Minibinder mutations against a Ferruginibacter clan AA aspartic protease

The binder covers a mixed surface on its target, a clan AA aspartic protease from Ferruginibacter sp. A helix bearing two tyrosines lies beside strands rich in hydrophobic side chains, and the surrounding loops add glycines, arginines and a lysine. The 71-residue minibinder meets this surface with helix 1, helix 3 and the loop leading into helix 3.

Target sequence: MGLTYATVELAYQYDEYKNEEGLLPFNEIRKWSGQFMIDTGAIRMAINEEIKEKPGLKKAIMMNVALADGSIEQAELVGGIRVRFGDRICYTDAFVLPGANEPLLGAIPLQGMDLVLIPSENKLEYNPKHPDGALFSLK

Starting binder sequence: MSELEKVKKILKNLVKDLLEDDGFEDVEIDDIEFTDEEVEKAAQLYKNGQNLADFFFYAMKLVVKWKKKNQ

In silico complex, binder last:
């Protein structure tokens, strides 16, 4: 079928944690909302430099990744990302893609939010077997 | 370098970066200390990681702990 996109909100988890600890007002939690391409062939979420900067996701580590040709390259990984689709959330990390590459929502956040892709409709939905969403509070 | 020392170094850099985000720009990496138990826990979280969300969150907890001790 065609490409599937979904709008999600990202928030900086450290800001949320600081808010919980009484160290940061709620209205100062850094957030961003935008479209991600749904890519069930990817494992991790991927963002670009613009998306990294807007919710303040500046804390990165470098990881070695194996490319399809067997070579090893370093990739920037940012963590502490709260992802939200509707009423579903997860906490995850993301690779930072160079330039203006299209951001990708991979298997980890899809499973963490208990979402299913309906390919015939190009649509991301809540898993119909778990409509309440409450079952994933510890992922 | 050992895996434990590698993780400790990653953790120190991350904690320093989070402290800088909070305006603690004069903290030197060598002034950031962890107990052996904290390093072991961080290493366990790092080791398990196709998703390092718990490792990053643990670092955030350590930053808040540091701030409470140093205020």
């Amino acid at each position: 079928m065609g490409l599937t996109y979904a709008t999600v909100e990202l928030a900086y988890q450290y800001d949320e944690y600081k808010n919980e600890e009484g160290l940061l007002p709620f209205n100062e939690i850094r957030k961003w909302s935008g479209q991600f391409m749904i890519d069930t062939g990817a494992i991790r979420m991927a963002i670009n430099e613009e998306i990294k900067e807007k919710p303040g996701l500046k804390k990165a580590i470098m990881m070695n990744v194996a490319l399809a040709d067997g070579s090893i390259e370093q990739a920037e990984l940012v963590g502490g990302i709260r992802v939200r689709f509707g009423d579903r959330i997860c906490y995850t990390d993301a690779f930072v893609l160079p330039g203006a590459n299209e951001p990708l929502l991979g298997a980890i956040p899809l499973q963490g939010m208990d979402l299913v892709l309906i390919p015939s409709e190009n649509k991301l939905e809540y898993n119909p077997k778990h409509p309440d969403g409450a079952l994933f509070s510890l992922k | 370098m050992s895996e434990l020392e590698k993780v400790k170094k990653i953790l120190k850099n991350l904690v320093k970066d989070l402290l800088e985000d909070d305006g603690f720009e004069d903290v030197e990496i060598d002034d950031i200390e962890f107990t052996d138990e904290e390093v072991e826990k961080a290493a366990q979280l790092y080791k398990n990681g196709q998703n390092l969300a718990d490792f990053f969150f643990y670092a955030m907890k350590l930053v808040v702990k540091w701030k409470k001790k140093n205020q």

All structures and binding changes here come from a computational model, and none is measured. Each mutant is compared with its parent, the best design so far. Mutations are always in the binder, and target residues are marked as such.

1. The mutant combines D to G at position 17 (helix 1) with M to I at position 60 (helix 3). D17 rests on target K59 and shares a backbone hydrogen bond with it, while M60 lies against target Q13 and Y14. In this mutant, predicted binding is stronger than in the parent. G17 only grazes target K59, I60 adds target Y17 to the earlier contacts, and binder F56 reaches target D93. Branched isoleucine may fit the target helix better, but neither mutation can be credited alone. Both carry forward.

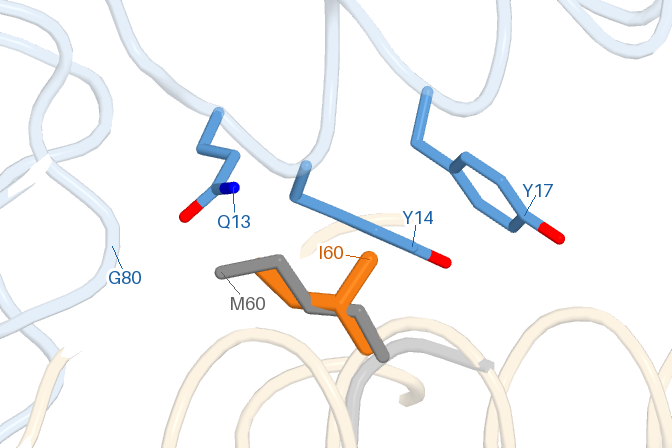
M to I at position 60, with the old side chain gray, the new one orange, and target Q13, Y14, Y17 and G80 blue. In every panel, a dashed line is a polar contact in that particular model; the text counts only contacts that most of the models share.

2. L to Y at position 18 replaces a helix 1 leucine that touches target Y14 and K59. The model suggests that this enhances recognition of the target. Y18 keeps both contacts and adds target Y12, which also gains a hydrogen bond from binder D21. The larger ring probably spans this patch more fully. The mutant becomes the parent.

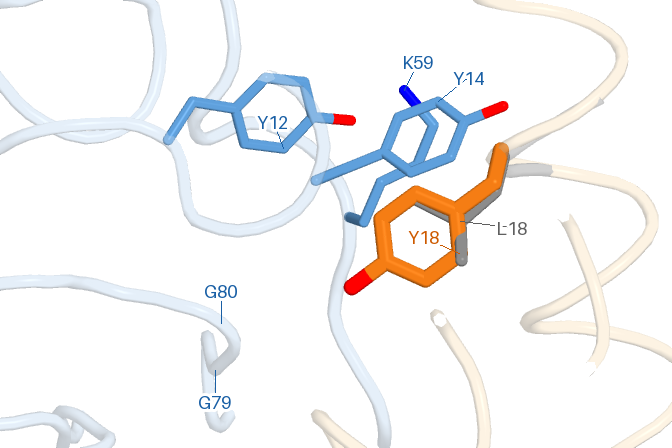
L to Y at position 18, with target Y12, Y14 and K59.

3. D to N at position 21 (helix 1) comes with F to Y at position 56 (helix 3). D21 hydrogen-bonds to target Y12 and forms salt bridges with target R30 and K59; F56 sits on target I61, G79 and D93. The predicted outcome is a loss of binding. N21 still contacts all three partners but forms no salt bridges. Y56 leaves target I61 and hydrogen-bonds to target D93, which loses its backbone bond with binder L52. The missing charge, the added hydroxyl or both could be responsible. The parent stays.

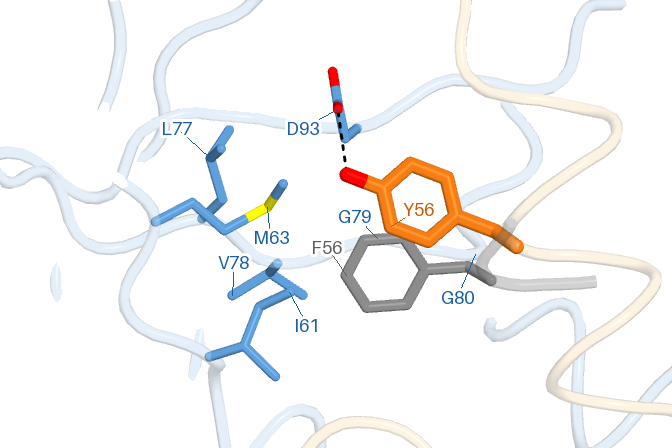
F to Y at position 56, with target I61, G79 and D93.

4. V to I at position 64 alters a helix 3 residue lying against target Y17 and E21. In computed binding, mutant versus parent is roughly a tie. I64 keeps target Y17 and trades target E21 for Y14, apparently an even exchange. V64 is retained.

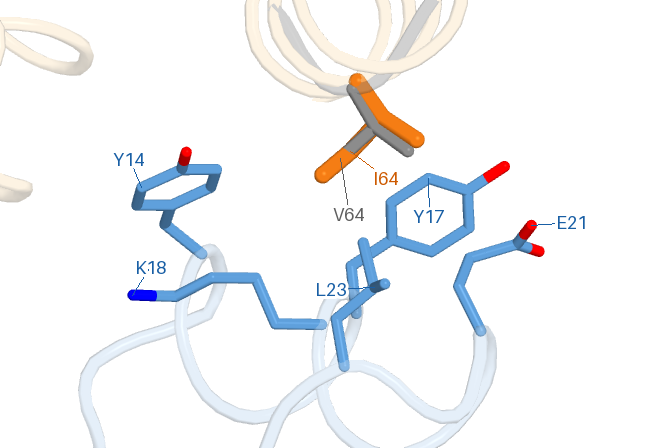
V to I at position 64, with target Y14, Y17 and E21.

5. I to F at position 60 changes the residue nestled against target Q13, Y14 and Y17. Predicted binding drops sharply. F60 keeps those contacts and reaches target G80, but binder D21 loses its hydrogen bond to target Y12. The rigid ring may be too bulky here, shifting the binder on the surface. I60 stays.

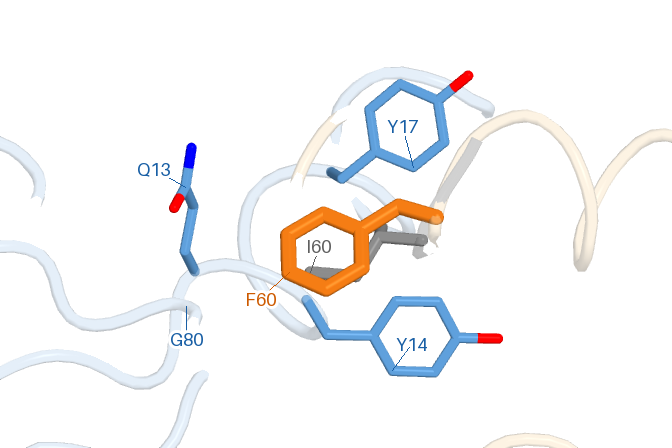
I to F at position 60, with target Q13, Y14, Y17 and G80.

6. K to F at position 61 replaces a helix 3 lysine that leans on target Y17. Carrying it, the binder is predicted to bind less well than the parent. F61 finds no lasting contact, and binder F57 and V64 part from target Q13 and E21, respectively. Lysine's flexible chain probably lies along the tyrosine in a way a stiff ring cannot. K61 stays.

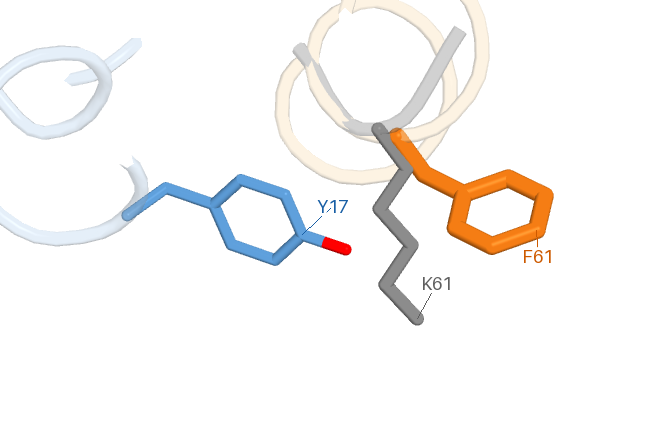
K to F at position 61, with target Y17.

7. Q to V at position 50 falls in the loop, where Q50 makes a backbone hydrogen bond with target R44. In this mutant, modelled binding is about as strong as in the parent. V50 makes the same bond, which likely depends little on the side chain. The mutation is not kept.

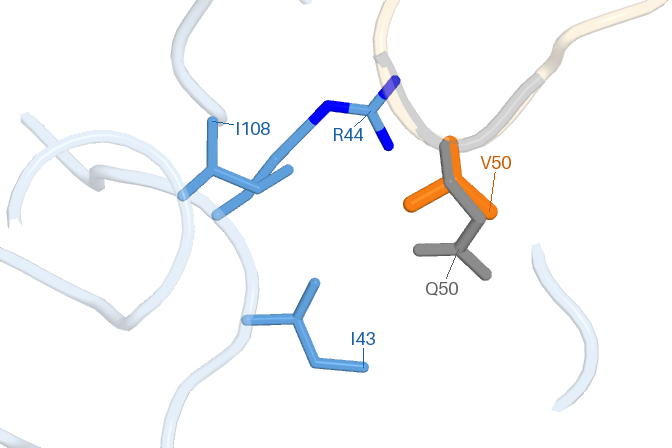
Q to V at position 50, with target I43, R44 and I108.

8. D to E at position 21 lengthens the acid that hydrogen-bonds to target Y12 and pairs with target R30 and K59. The model suggests that this enhances recognition. Binder E21 keeps the hydrogen bond and the bridge to target R30, touches target K59 without a salt bridge, and now also rests against target Y12. The extra methylene plausibly adds packing while keeping the charge within reach of the arginine. This mutant becomes the parent.

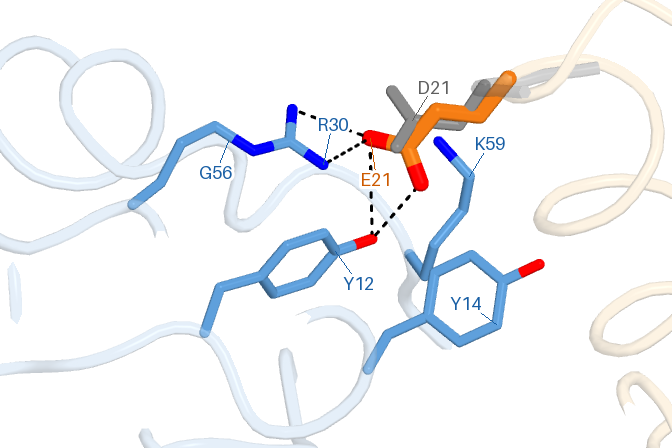
D to E at position 21, with target Y12, R30 and K59.

9. K to L at position 67 changes a helix 3 residue that only brushes target Y14 and K18. The predicted outcome is no real change in binding. L67 meets target L23, while the binder loop gains hydrogen bonds from N51 to target T92 and D93 and loses its backbone bonds to target R44. These changes may cancel out. K67 stays.

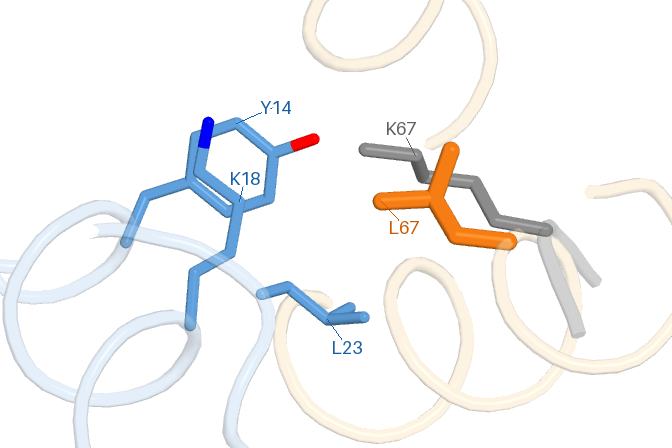
K to L at position 67, with target Y14, K18 and L23.

10. G to Q at position 49 adds a side chain to a loop residue that has a backbone hydrogen bond with target R44. Against the parent, computed binding is about even. Q49 keeps the bond and touches target M63, but binder I10, L14 and A53 lose packing contacts, perhaps offsetting the addition. G49 stays.

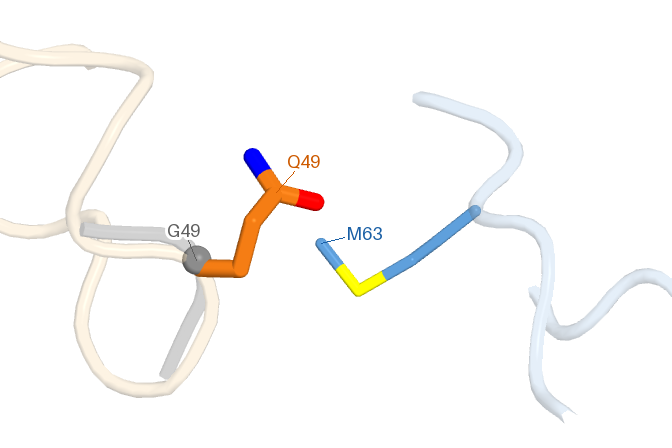
G to Q at position 49, with target M63.

11. Y to R at position 18 replaces the ring lying across target Y12, Y14 and K59. Predicted binding drops. R18 hydrogen-bonds to target Y12 and still touches target Y14, but both it and binder L14 lose target K59. A positive charge is probably a poorer neighbour for that lysine than an aromatic ring. Y18 stays.

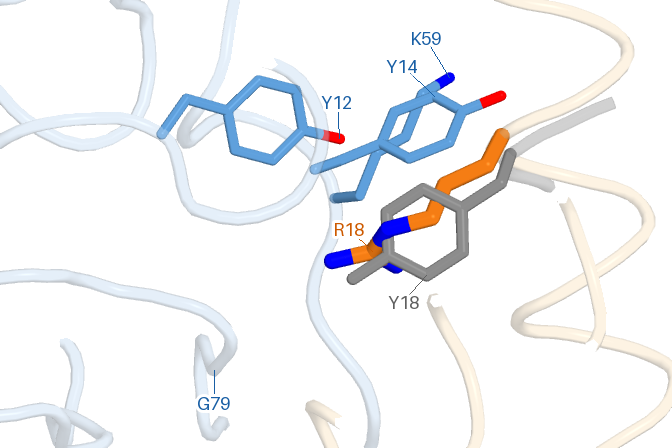
Y to R at position 18, with target Y12, Y14 and K59.

12. F to N at position 56 changes the residue covering target I61, V78 and G79. With this mutation, the binder is impaired in modelled binding. N56 reaches only target G79, and the binder loop loses contacts with target R44, L77 and D93. A small amide seems unable to cover this hydrophobic patch. F56 stays.

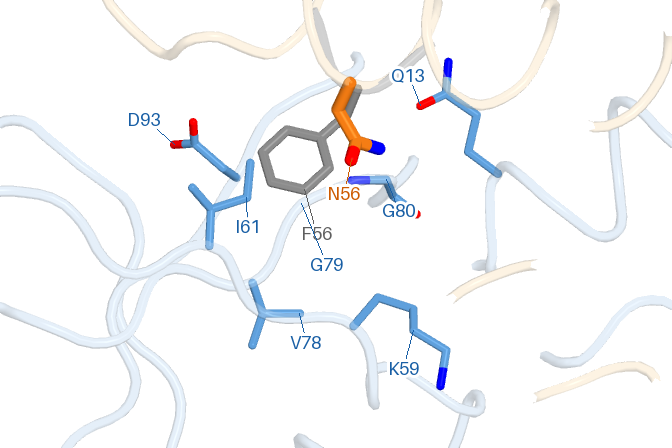
F to N at position 56, with target I61, V78 and G79.

13. L to K at position 4 is paired with E to D at position 21, both in helix 1. L4 has no stable target contact, while binder E21 engages target Y12, R30 and K59. In this mutant, predicted binding is weaker than in the parent. K4 also stays clear of the target, and D21 keeps the hydrogen bond and salt bridge but no longer packs against target Y12. The shorter acid is the likelier cause, given mutant 8, though K4 may contribute. Neither is kept.

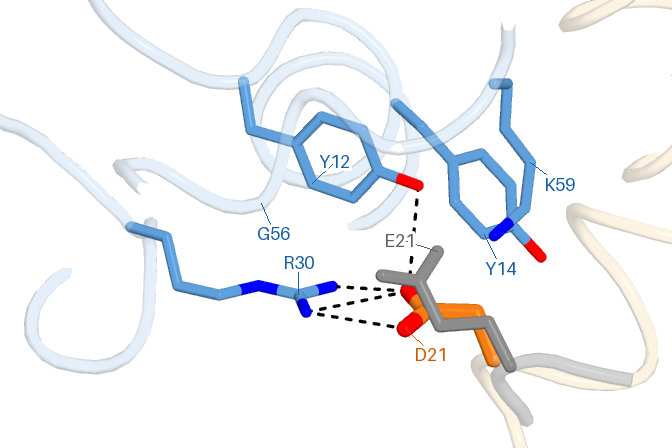
E to D at position 21, with target Y12, R30 and K59.

14. G to E at position 17 accompanies A to N at position 53 (helix 3). G17 scarcely reaches target K59; A53 touches target Y91 and has a backbone hydrogen bond with target D93. The model suggests that the pair has little effect on recognition. E17 rests on target K59. N53 hydrogen-bonds to target Q13 and the backbone of target G80 and I81, and touches target Y91 and T92, but loses the bond to target D93. The cost of burying polar groups may offset the new bonds, although the separate effects are unknown. The parent stays.

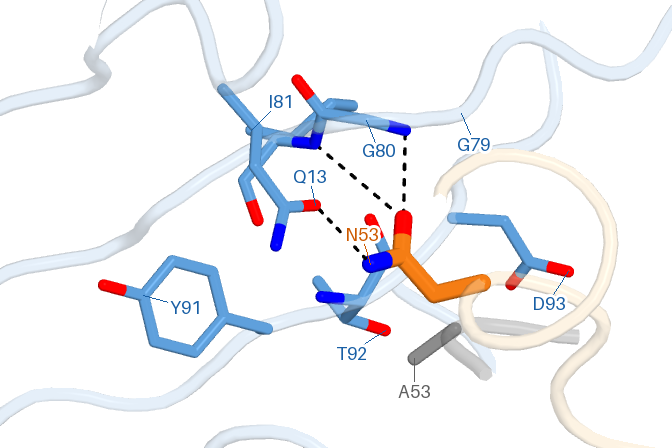
A to N at position 53, with target Q13, G80, I81, Y91, T92 and D93.

15. Y to L at position 18 restores the starting residue where tyrosine contacts target Y12, Y14 and K59. The computed outcome is a loss of binding. L18 holds only target Y14, which agrees with mutant 2 in suggesting that the ring's reach matters. Y18 stays.

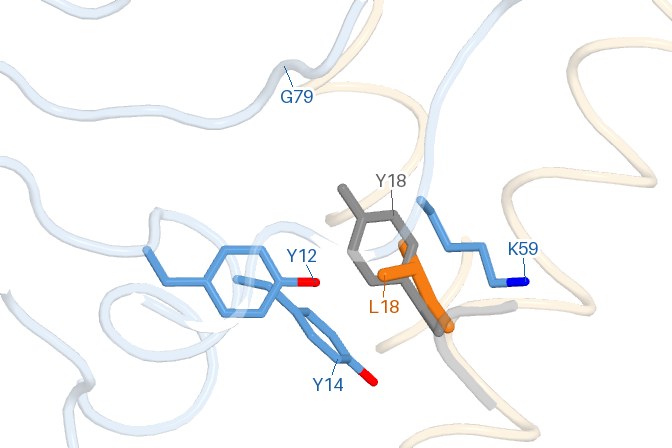
Y to L at position 18, with target Y12, Y14 and K59.

16. V to Q at position 64 replaces the valine next to target Y17 and E21. In predicted binding, the advantage goes to the parent. Q64 touches and hydrogen-bonds to target Y17 but leaves target E21, and binder Y18 loses target Y12. Since isoleucine is tolerated, this site probably prefers a nonpolar side chain. V64 stays.

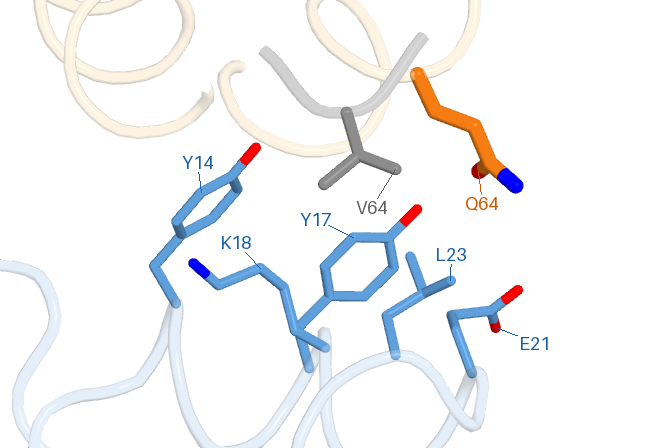
V to Q at position 64, with target Y17, E21 and L23.

17. K to A at position 61 shortens the side chain that runs along target Y17. Modelled binding falls steeply. A61 has no persistent target contact, and binder L52 and A53 lose their links to target L77 and D93, respectively. Together with mutant 6, this suggests that lysine's length, and perhaps its charge near the ring, matter here. K61 stays.

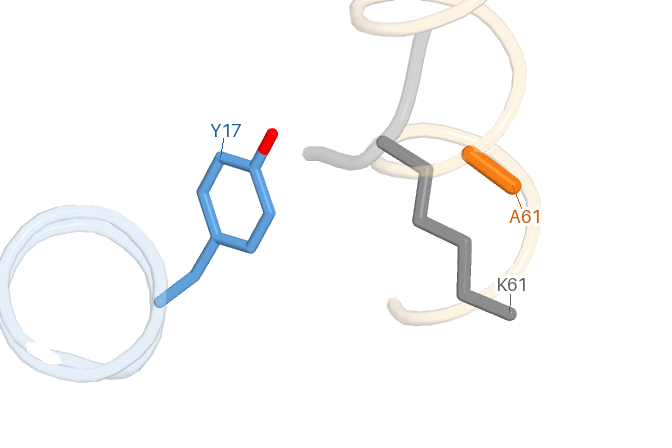
K to A at position 61, with target Y17.

18. E to D at position 21 is combined with K to I at position 67. Binder E21 contacts target Y12, R30 and K59, while K67 skims target Y14 and K18. Carrying both, the binder is essentially unchanged in predicted binding. D21 retains only its hydrogen bond to target Y12, and I67 just grazes target Y14 and L23. I67 may compensate for the shorter acid, but the contacts do not explain how. The parent stays.

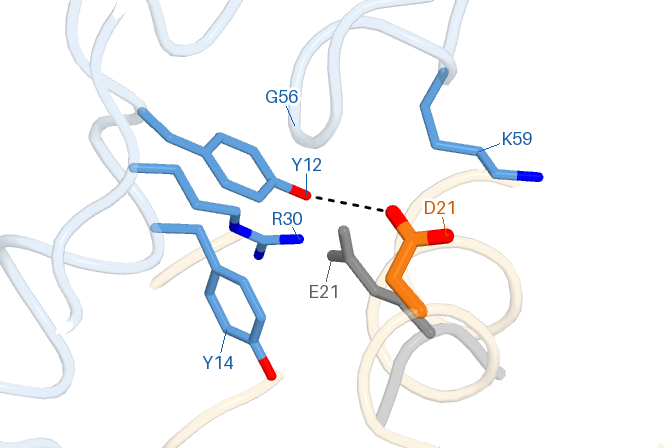
E to D at position 21, with target Y12, R30 and K59.

The best design overall is mutant 8. It carries D to G at position 17, L to Y at position 18, D to E at position 21 and M to I at position 60. Its predicted binding is far better than that of the starting design, and its interface is modelled with confidence.

Final binder sequence: MSELEKVKKILKNLVKGYLEEDGFEDVEIDDIEFTDEEVEKAAQLYKNGQNLADFFFYAIKLVVKWKKKNQ

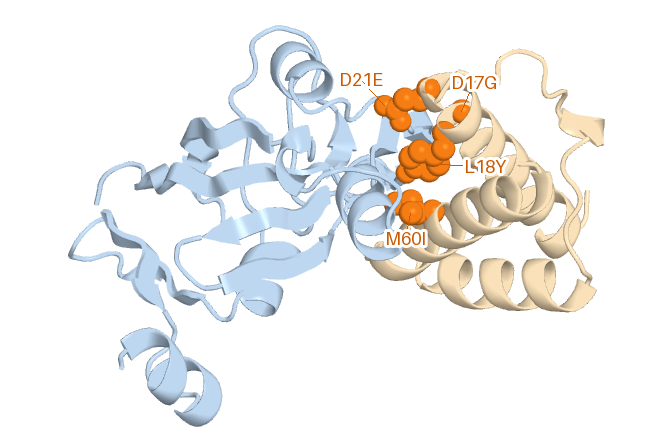
The final complex, with the target pale blue, the binder pale orange and the side chains that differ from the start as orange spheres.

On binder helix 1, the predictions favor tyrosine at position 18, spanning target Y12, Y14 and K59, and glutamate at position 21, reaching target Y12 and R30. On helix 3, they favor phenylalanine at position 56 over the hydrophobic patch around target I61. Against the target helix, they favor lysine at position 61 and branched nonpolar residues at positions 60 and 64, although the gain with I60 is not separated from that with G17. Binder D22, L52, F57, V63 and K68 also make contacts, but their preferences are untested.

The predictions count against leucine or arginine at position 18, asparagine at 56, phenylalanine at 61 and glutamine at 64, and most strongly against phenylalanine at 60 and alanine at 61. The mutations tried alone at positions 49, 50 and 67 make little difference. Extra contacts or hydrogen bonds do not reliably improve modelled binding, which appears to favor side chains sized to lie against the target's tyrosines without disturbing the rest of the interface.